# A nanobody against a dinitrogenase iron-molybdenum cofactor biosynthesis domain-containing protein

A glutamate stands out at this site, a charged residue on a helical face it shares with two phenylalanines and a leucine. Beside that face, the target, a dinitrogenase iron-molybdenum cofactor biosynthesis domain-containing protein from Syntrophomonadaceae, presents strands and a loop.

Target sequence: MLIAIPKEGDMVCAHFGHCEEFTLYDTNAKTLKSVANPGHQPGFLPGFLKELGVELVIAGGMGGRAQDLFATQGIQLIVGISGSIDDVIVRFKKDELVSSGEVCSEHAHAGDCHS

Starting nanobody: EVQLVESGGGLVQPGGSLTLSCAASGFKLEPALSAWYRQAPGKKRELVAGIFKLGTIYYMDSVKGRFTISRDNAKNSVYLQMNSLRAEDTAVYYCARLDLDEEIGSYILHWGQGTLVTVSS

The two are predicted to dock like this:
């Protein structure tokens, strides 16, 4: 699986379309690469990432329009994620990432959520 | 050696038309993500239009309805038809192409040298 994480420095970028680069993590080869953001155009980015073979995006902030475009491309999303790229990858490997605003869903069973 | 060569730039009056061409050589003769960018003096380079491997097309808002991107896979070429040109379209236009460099095993966005478009009365 090829995973894209928008970044600024070593940190997950707060806004998906404004990132400087994407980290590409290949879960099969267990390799990391970077690719520059081809342009700060949210309407272009889902197609661009699909062309690279991206199957999952792990991001901070992302608008509903961009989320819809990713769904149209068949790319899965985990949103509302912050922290260093390395920490996010570790949390992903442990199956510990949940989209923001859905942390307290009935499926999460994360402490104070009694659903 | 891979190379992208833009042509078709020039001086044109407002409301006029130009066709830009981008000839690719040294790349595999297969569809790839290709795009046109432009850079006006003192401004950042911006994405104008893109055509994806499977033919989906993207345009920036300010050029929708005026510019048309197209591709001829047999000639390994990409075109930008620019109609209803305005002074703000004045820029150096660059062709770009996404390529897998098999020697280093990574994706690279290659750039041409640029072609100047001047829209002036």
């Amino acid at each position: 699986m090829l995973i894209a994480i928008p970044k600024e420095g070593d940190m997950v970028c707060a806004h998906f379309g404004h990132c400087e680069e994407f980290t590409l993590y290949d879960t099969n080869a267990k390799t990391l690469k970077s690719v520059a953001n081809p342009g700060h155009q949210p309407g272009f980015l889902p197609g661009f990432l699909k062309e690279l073979g991206v199957e999952l995006v792990i991001a901070g902030g992302m608008g509903g329009r961009a989320q819809d475009l990713f769904a149209t491309q068949g790319i899965q999303l985990i949103v509302g994620i912050s922290g260093s790229i390395d920490d996010v990858i570790v949390r992903f490997k442990k199956d510990e990432l949940v989209s923001s605003g859905e942390v307290c869903s009935e499926h999460a069973h994360a402490g104070d959520c009694h659903s | 050696e891979v190379q992208l060569v833009e042509s078709g730039g020039g001086l044109v009056q407002p409301g006029g038309s130009l066709t830009l061409s981008c000839a690719a050589s040294g790349f595999k003769l297969e569809p790839a993500l290709s795009a046109w960018y432009r850079q006006a003096p003192g401004k950042k380079r911006e994405l104008v239009a893109g055509i994806f491997k499977l033919g989906t097309i993207y345009y920036m808002d300010s050029v929708k309805g005026r510019f048309t991107i197209s591709r001829d896979n047999a000639k390994n070429s990409v075109y930008l038809q620019m109609n209803s040109l305005r002074a703000e379209d004045t820029a150096v236009y660059y062709c770009a192409r996404l390529d897998l460099d098999e020697e280093i095993g990574s994706y690279i966005l290659h750039w041409g040298q640029g072609t100047l478009v001047t829209v002036s009365s």

All structures and outcomes here come from computer prediction, and none from laboratory measurement. Numbering runs sequentially along each chain, without an antibody scheme.

At the start, the binder's L33 (CDR1), F52 and K53 (CDR2), and L98 and Y107 (CDR3) cover the helical face of target F44, F48, E51 and L52. Binder Y37 meets target P38, while binder L47 and Y58 lie against target Q41 and F44. Each round is compared with the parent sequence, the best design so far.

## CDR2 on the helical face

What does K53R+Y58T do in CDR2? The pair is predicted to be damaging. In the parent sequence, K53 touches target E51 and hydrogen-bonds to it through the backbone, while Y58 bonds to target Q41 and covers G43 and F44. The variant cannot be placed reliably, so its contacts are unknown, and neither swap can be singled out.

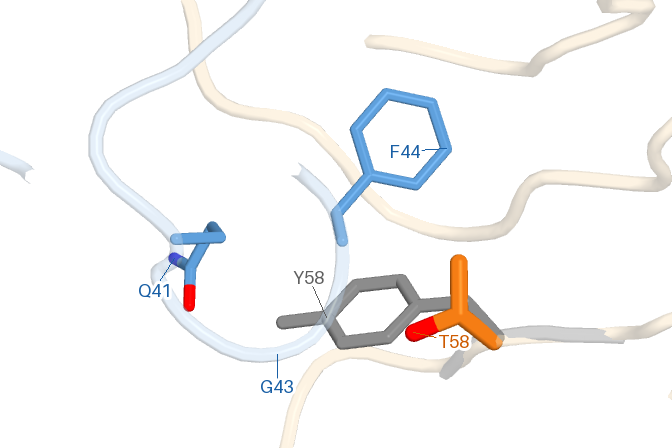
Y58T near target Q41, G43 and F44, with the variant laid onto the earlier pose, the old side chain gray, the new one orange and target residues blue. Dashes in these pictures mark polar contacts in a single prediction; the description keeps to bonds found in a majority of the models.

## CDR3 and the target's strands

How does L98F+S106Q fare? It is predicted to be tolerated, with no real gain, and is not kept. Binder position 98 stays on target F48 and trades target L52 for P38. Position 106 merely grazes the target either way, at K33 before and S34 after.

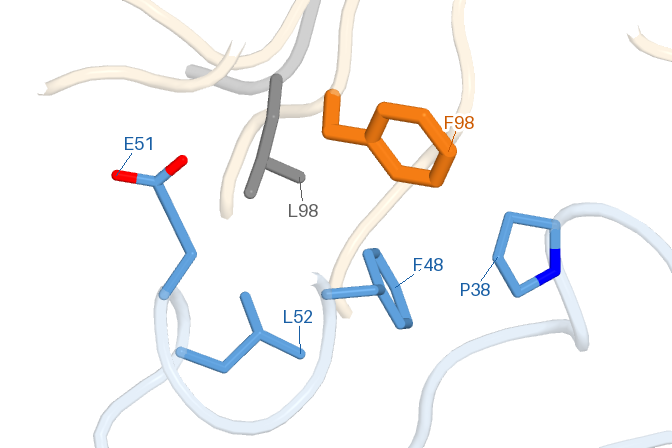
L98F with target P38, F48, E51 and L52.

What about S106R? This swap is superior by the score and enters the parent sequence. Where serine only brushes target K33, the long, positive arginine forms a salt bridge with target E21 and a hydrogen bond to S34. Binder G105 also gains a backbone bond with target S34, and binder T56 bonds to target E51. These gains seem to outweigh binder L33 leaving the helical face.

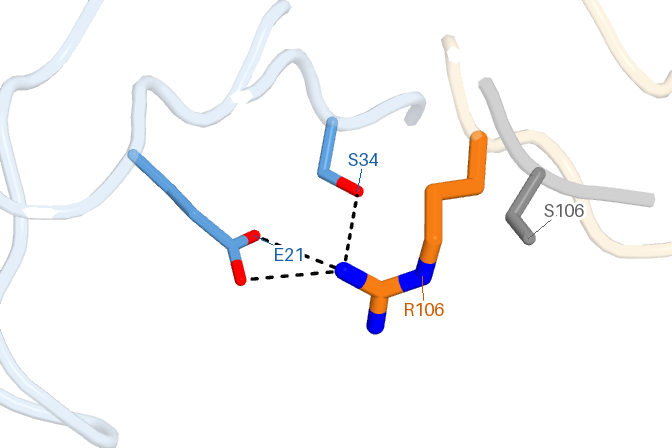
S106R with target E21 and S34, the old binder laid onto the new pose.

Next door, what follows from G105S? It is predicted to be advantageous and is carried forward. Serine keeps the backbone bond to target S34 and adds contact with target K33, while binder Y107 gains a backbone bond to target A36. Being less flexible than glycine, serine may steady CDR3 along the strand.

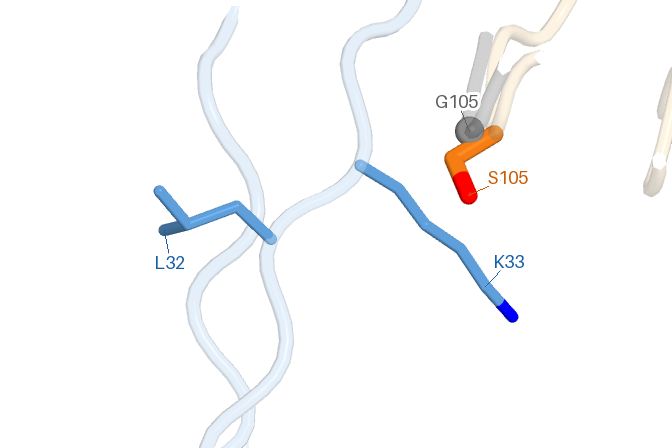
G105S with target L32 and K33.

Does a ring suit the binder in L100Y? The variant is inferior by the score, so leucine stays. Both side chains rest on target K33. Binder S105 loses its contact with that lysine and binder L109 picks up target P38, an exchange that does not clearly explain the drop.

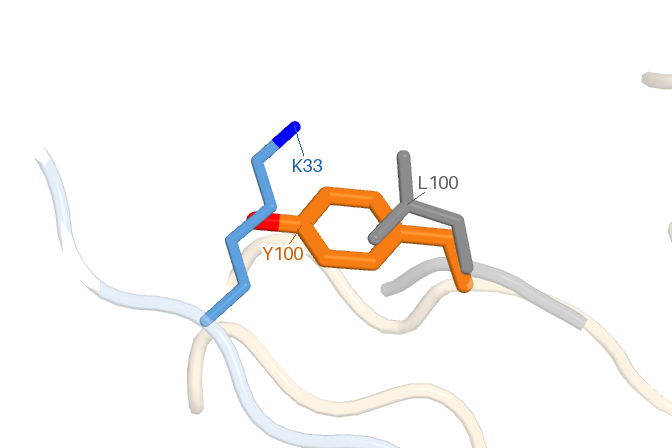
L100Y beside target K33.

## The CDR loops across helix and strand

What happens with A32H+Y107M? Together they are predicted to be damaging. H32 makes fuller contact with target L52 than alanine does. M107 keeps the backbone bonds and touches target V35 and L52, but lacks tyrosine's contact with target L24. Losing the ring may matter, though the two effects cannot be separated.

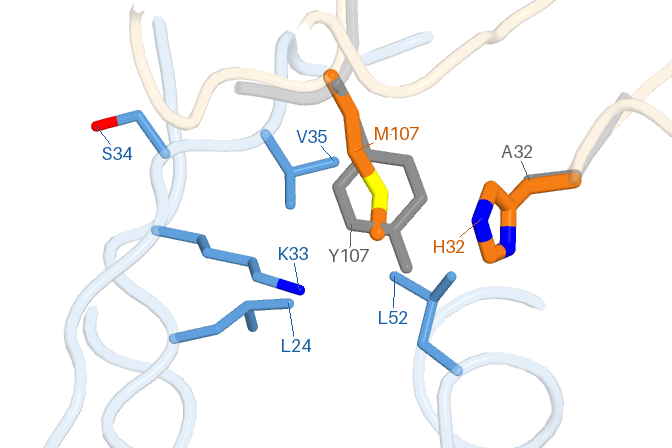
A32H+Y107M with target L24, K33, S34, V35 and L52.

How does the binder respond to F52N? The swap is predicted to be severely damaging. The phenylalanine lies across target F44, G47, F48 and E51, whereas the asparagine variant has no dependable modelled position. A small polar amide is probably a poor partner for this largely nonpolar patch.

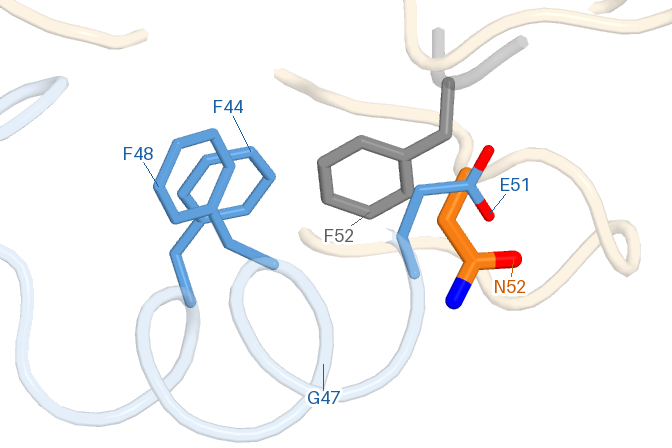
F52N with target F44, G47, F48 and E51.

Where does T56V+Y107I rank? By the score it is far inferior. Valine resembles threonine in shape but has no hydroxyl, and the hydrogen bond to target E51 disappears. I107 loses both the contact with target L24 and the backbone bond to A36. Either swap could be responsible.

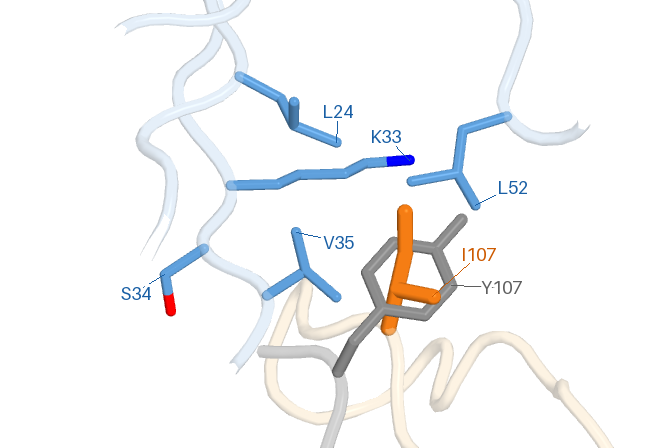
Y107I with target L24, K33, S34, V35 and L52.

## Charged residues on the strands

What comes of two amides, L100Q+R106N? This combination is predicted to be strongly damaging. Q100 only skims target K33, and N106 bonds to the backbone of target S34 but makes no salt bridge with E21. The backbone bonds from binder S105 to target S34 and from binder Y107 to target A36 also go.

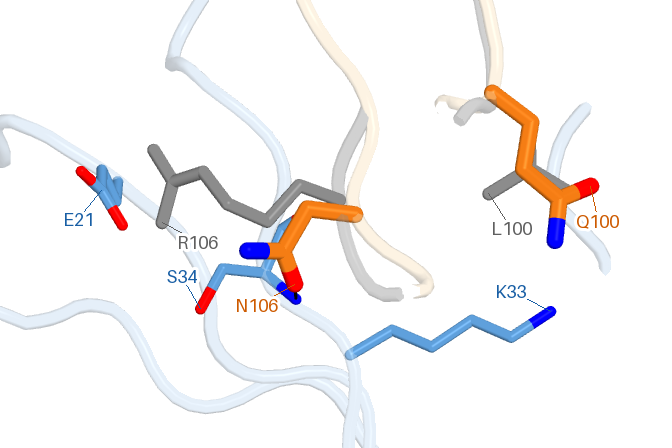
L100Q+R106N with target E21, K33 and S34.

And R106N by itself? It is far inferior by the score, so this swap alone suffices for a large loss. The short, neutral asparagine gives up target E21 and S34 for a faint touch on K33, and binder S105 loses its hold on the strand. Arginine's reach and charge likely anchor this stretch of CDR3.

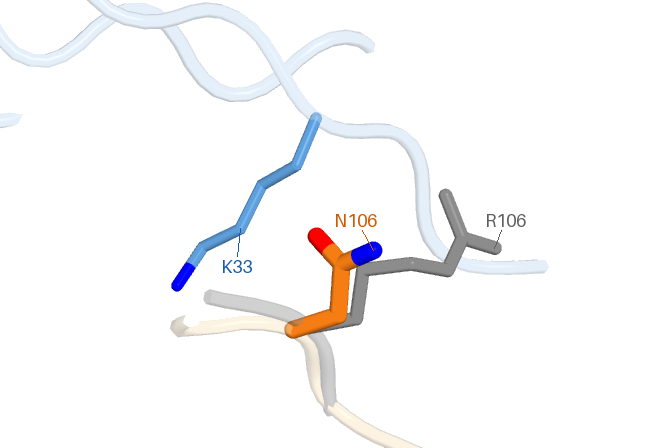
R106N near target K33, the old binder laid onto the new pose.

What does a negative charge do in L100D? It is predicted to be tolerated, ranking level with the parent sequence, which keeps leucine. Aspartate replaces packing against target K33 with a salt bridge, while binder R106 loses its bond to target S34. The new charge pair may only repay the cost of shedding water and disturbing its neighbours.

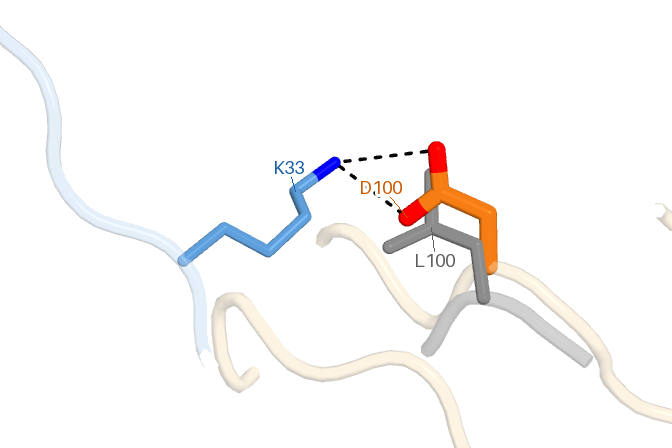
L100D beside target K33.

## The helix glutamate and the nonpolar surface nearby

Back in CDR2, what is the effect of L54S? The swap is predicted to be advantageous and joins the parent sequence. Leucine simply leans on target E51, whereas serine hydrogen-bonds to it. A hydroxyl plausibly suits the carboxylate better, even though binder Y107 loses its backbone bond to target A36.

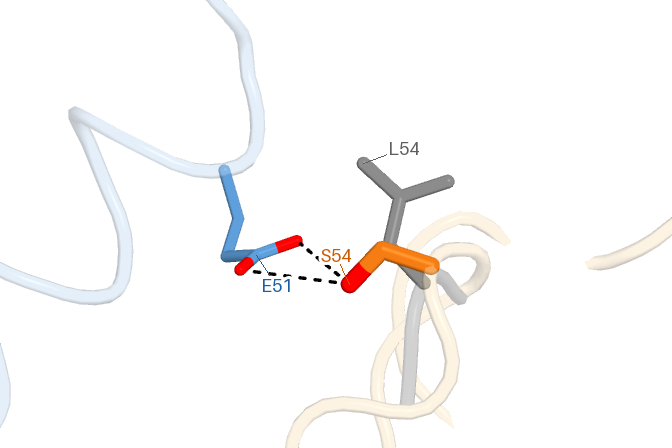
L54S beside target E51.

How does Y107I fare alone? The score ranks it as far inferior. Isoleucine retains target V35 and the backbone bond to S34, but misses target L24 and L52. Binder S54 and T56 also lose their bonds to target E51, suggesting that the change unsettles the wider interface.

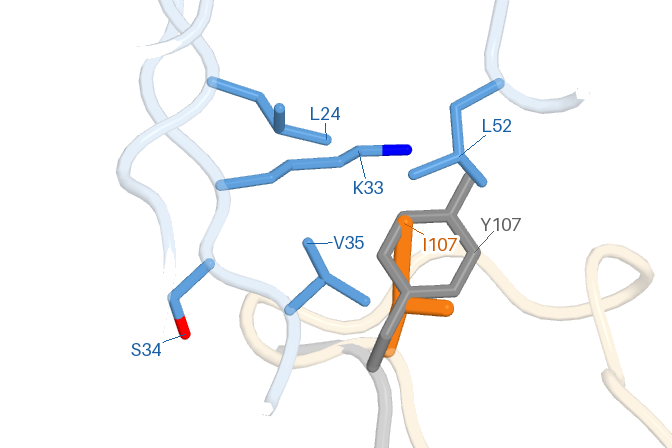
Y107I with target L24, K33, S34, V35 and L52.

What if the replacement is polar, as in Y107N? This too is predicted to be severely damaging. Asparagine touches target V35 and bonds to the backbone of A36, but loses target L24, L52 and the backbone pairing with S34. With both polar and aliphatic replacements faring badly, tyrosine's broad ring appears important.

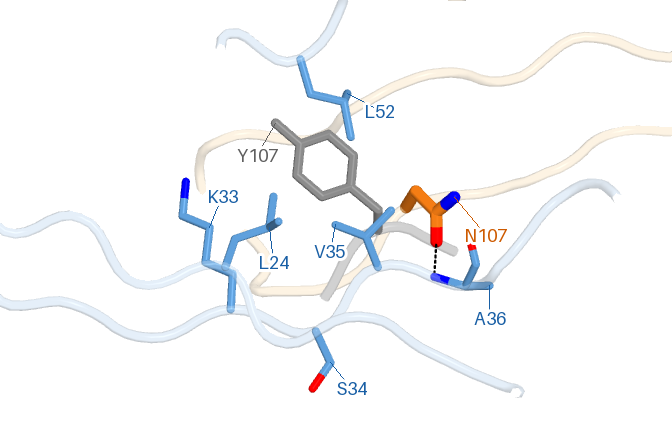
Y107N with target L24, K33, S34, V35, A36 and L52.

What does F52L+Y58I change? The variant is greatly inferior by the score. Leucine at binder position 52 keeps target E51 but loses F44 and F48, while I58 still touches target F44, as tyrosine does. Lost aromatic packing would fit the F52N result, although Y58I may contribute.

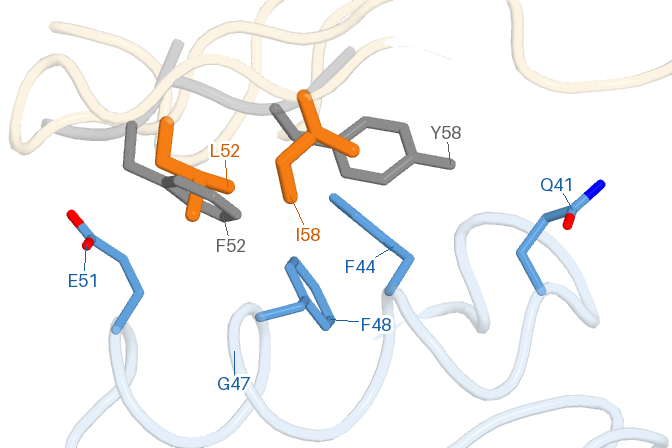
F52L+Y58I with target Q41, F44, G47, F48 and E51.

## CDR1 and CDR2 beside the helix

Does A32T make a difference? It is predicted to be neutral, and alanine stays. Both side chains hardly reach target L52, and no other contact changes.

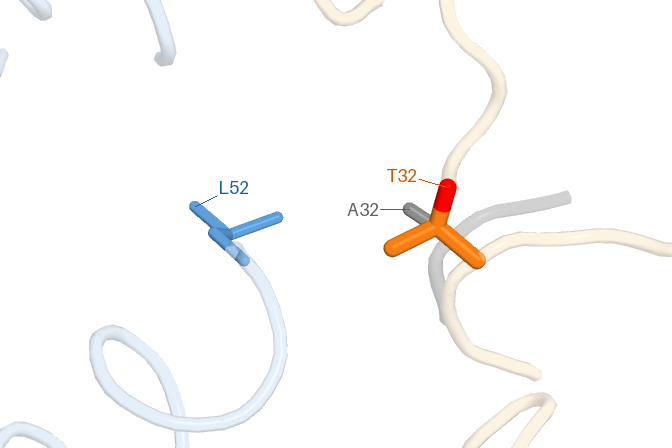
A32T near target L52.

How does L29Y+T56N compare? It is superior by the score, and both swaps are kept. N56 preserves the hydrogen bond to target E51 and adds packing against it, while position 29 has no consistent target contact before or after. Binder Y107 regains its backbone bond to target A36 but leaves target L24 and L52, so those contacts alone cannot explain tyrosine's value. Although N56 has the visible role, neither swap is tested alone.

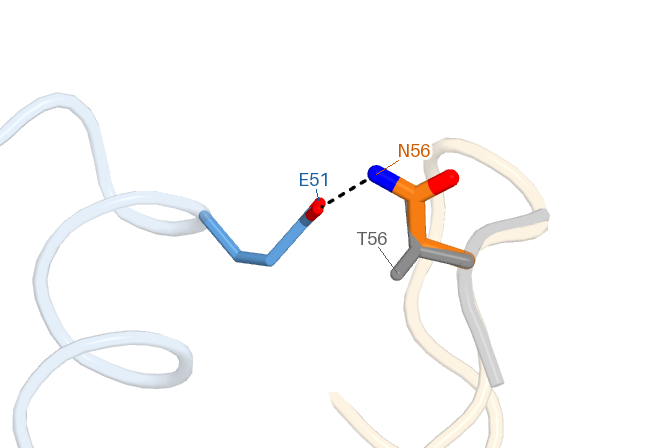
T56N beside target E51.

What results from removing a hydroxyl with S54A? The swap is predicted to be damaging, and serine remains. Alanine cannot form the side-chain hydrogen bond and scarcely meets target E51. Binder Y107 recovers target L24 and L52, apparently without making up for the lost bond.

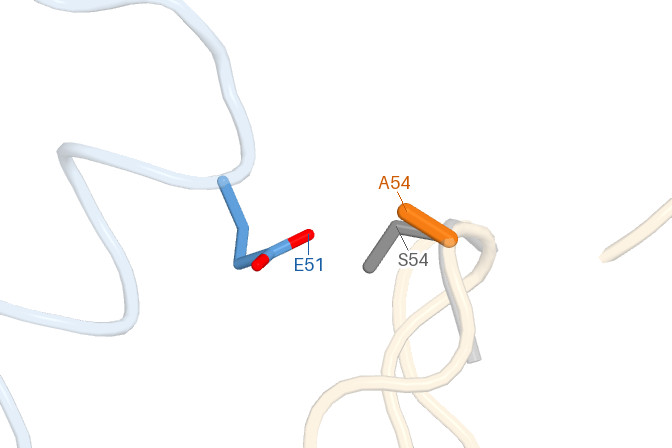
S54A beside target E51.

## The whole interface

The best design in the series carries L29Y+L54S+T56N+G105S+S106R. It is far superior to the start by the score, and its interface is predicted with confidence.

Final sequence: EVQLVESGGGLVQPGGSLTLSCAASGFKYEPALSAWYRQAPGKKRELVAGIFKSGNIYYMDSVKGRFTISRDNAKNSVYLQMNSLRAEDTAVYYCARLDLDEEISRYILHWGQGTLVTVSS

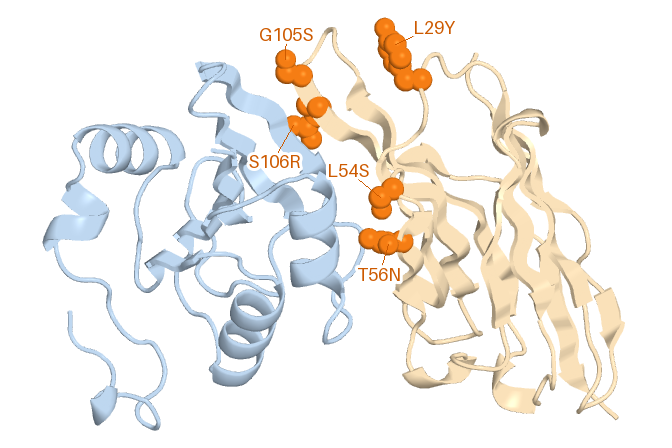
The final complex, with the target pale blue, the binder pale orange and side chains that differ from the start as orange spheres.

Along the target's strands, the predictions favor a CDR3 that pairs its backbone with target S34 and A36. They prefer serine to glycine at binder position 105, arginine at 106 to reach target E21, and tyrosine at 107 over target V35. Position 100 accepts leucine or aspartate beside target K33, but fares worse with tyrosine.

On the helical face, they favor the binder's aromatic F52 against target F44 and F48, with small hydrogen-bonding side chains around target E51: serine at 54 and, less certainly, asparagine at 56. Binder Y37, L47, Y58 and L98 complete the modelled contact with target P38, F44 and F48, though none is tested singly. The changes to avoid, by these predictions, are nonpolar side chains at 54, a short neutral one at 106, and loss of the rings at 52 and 107.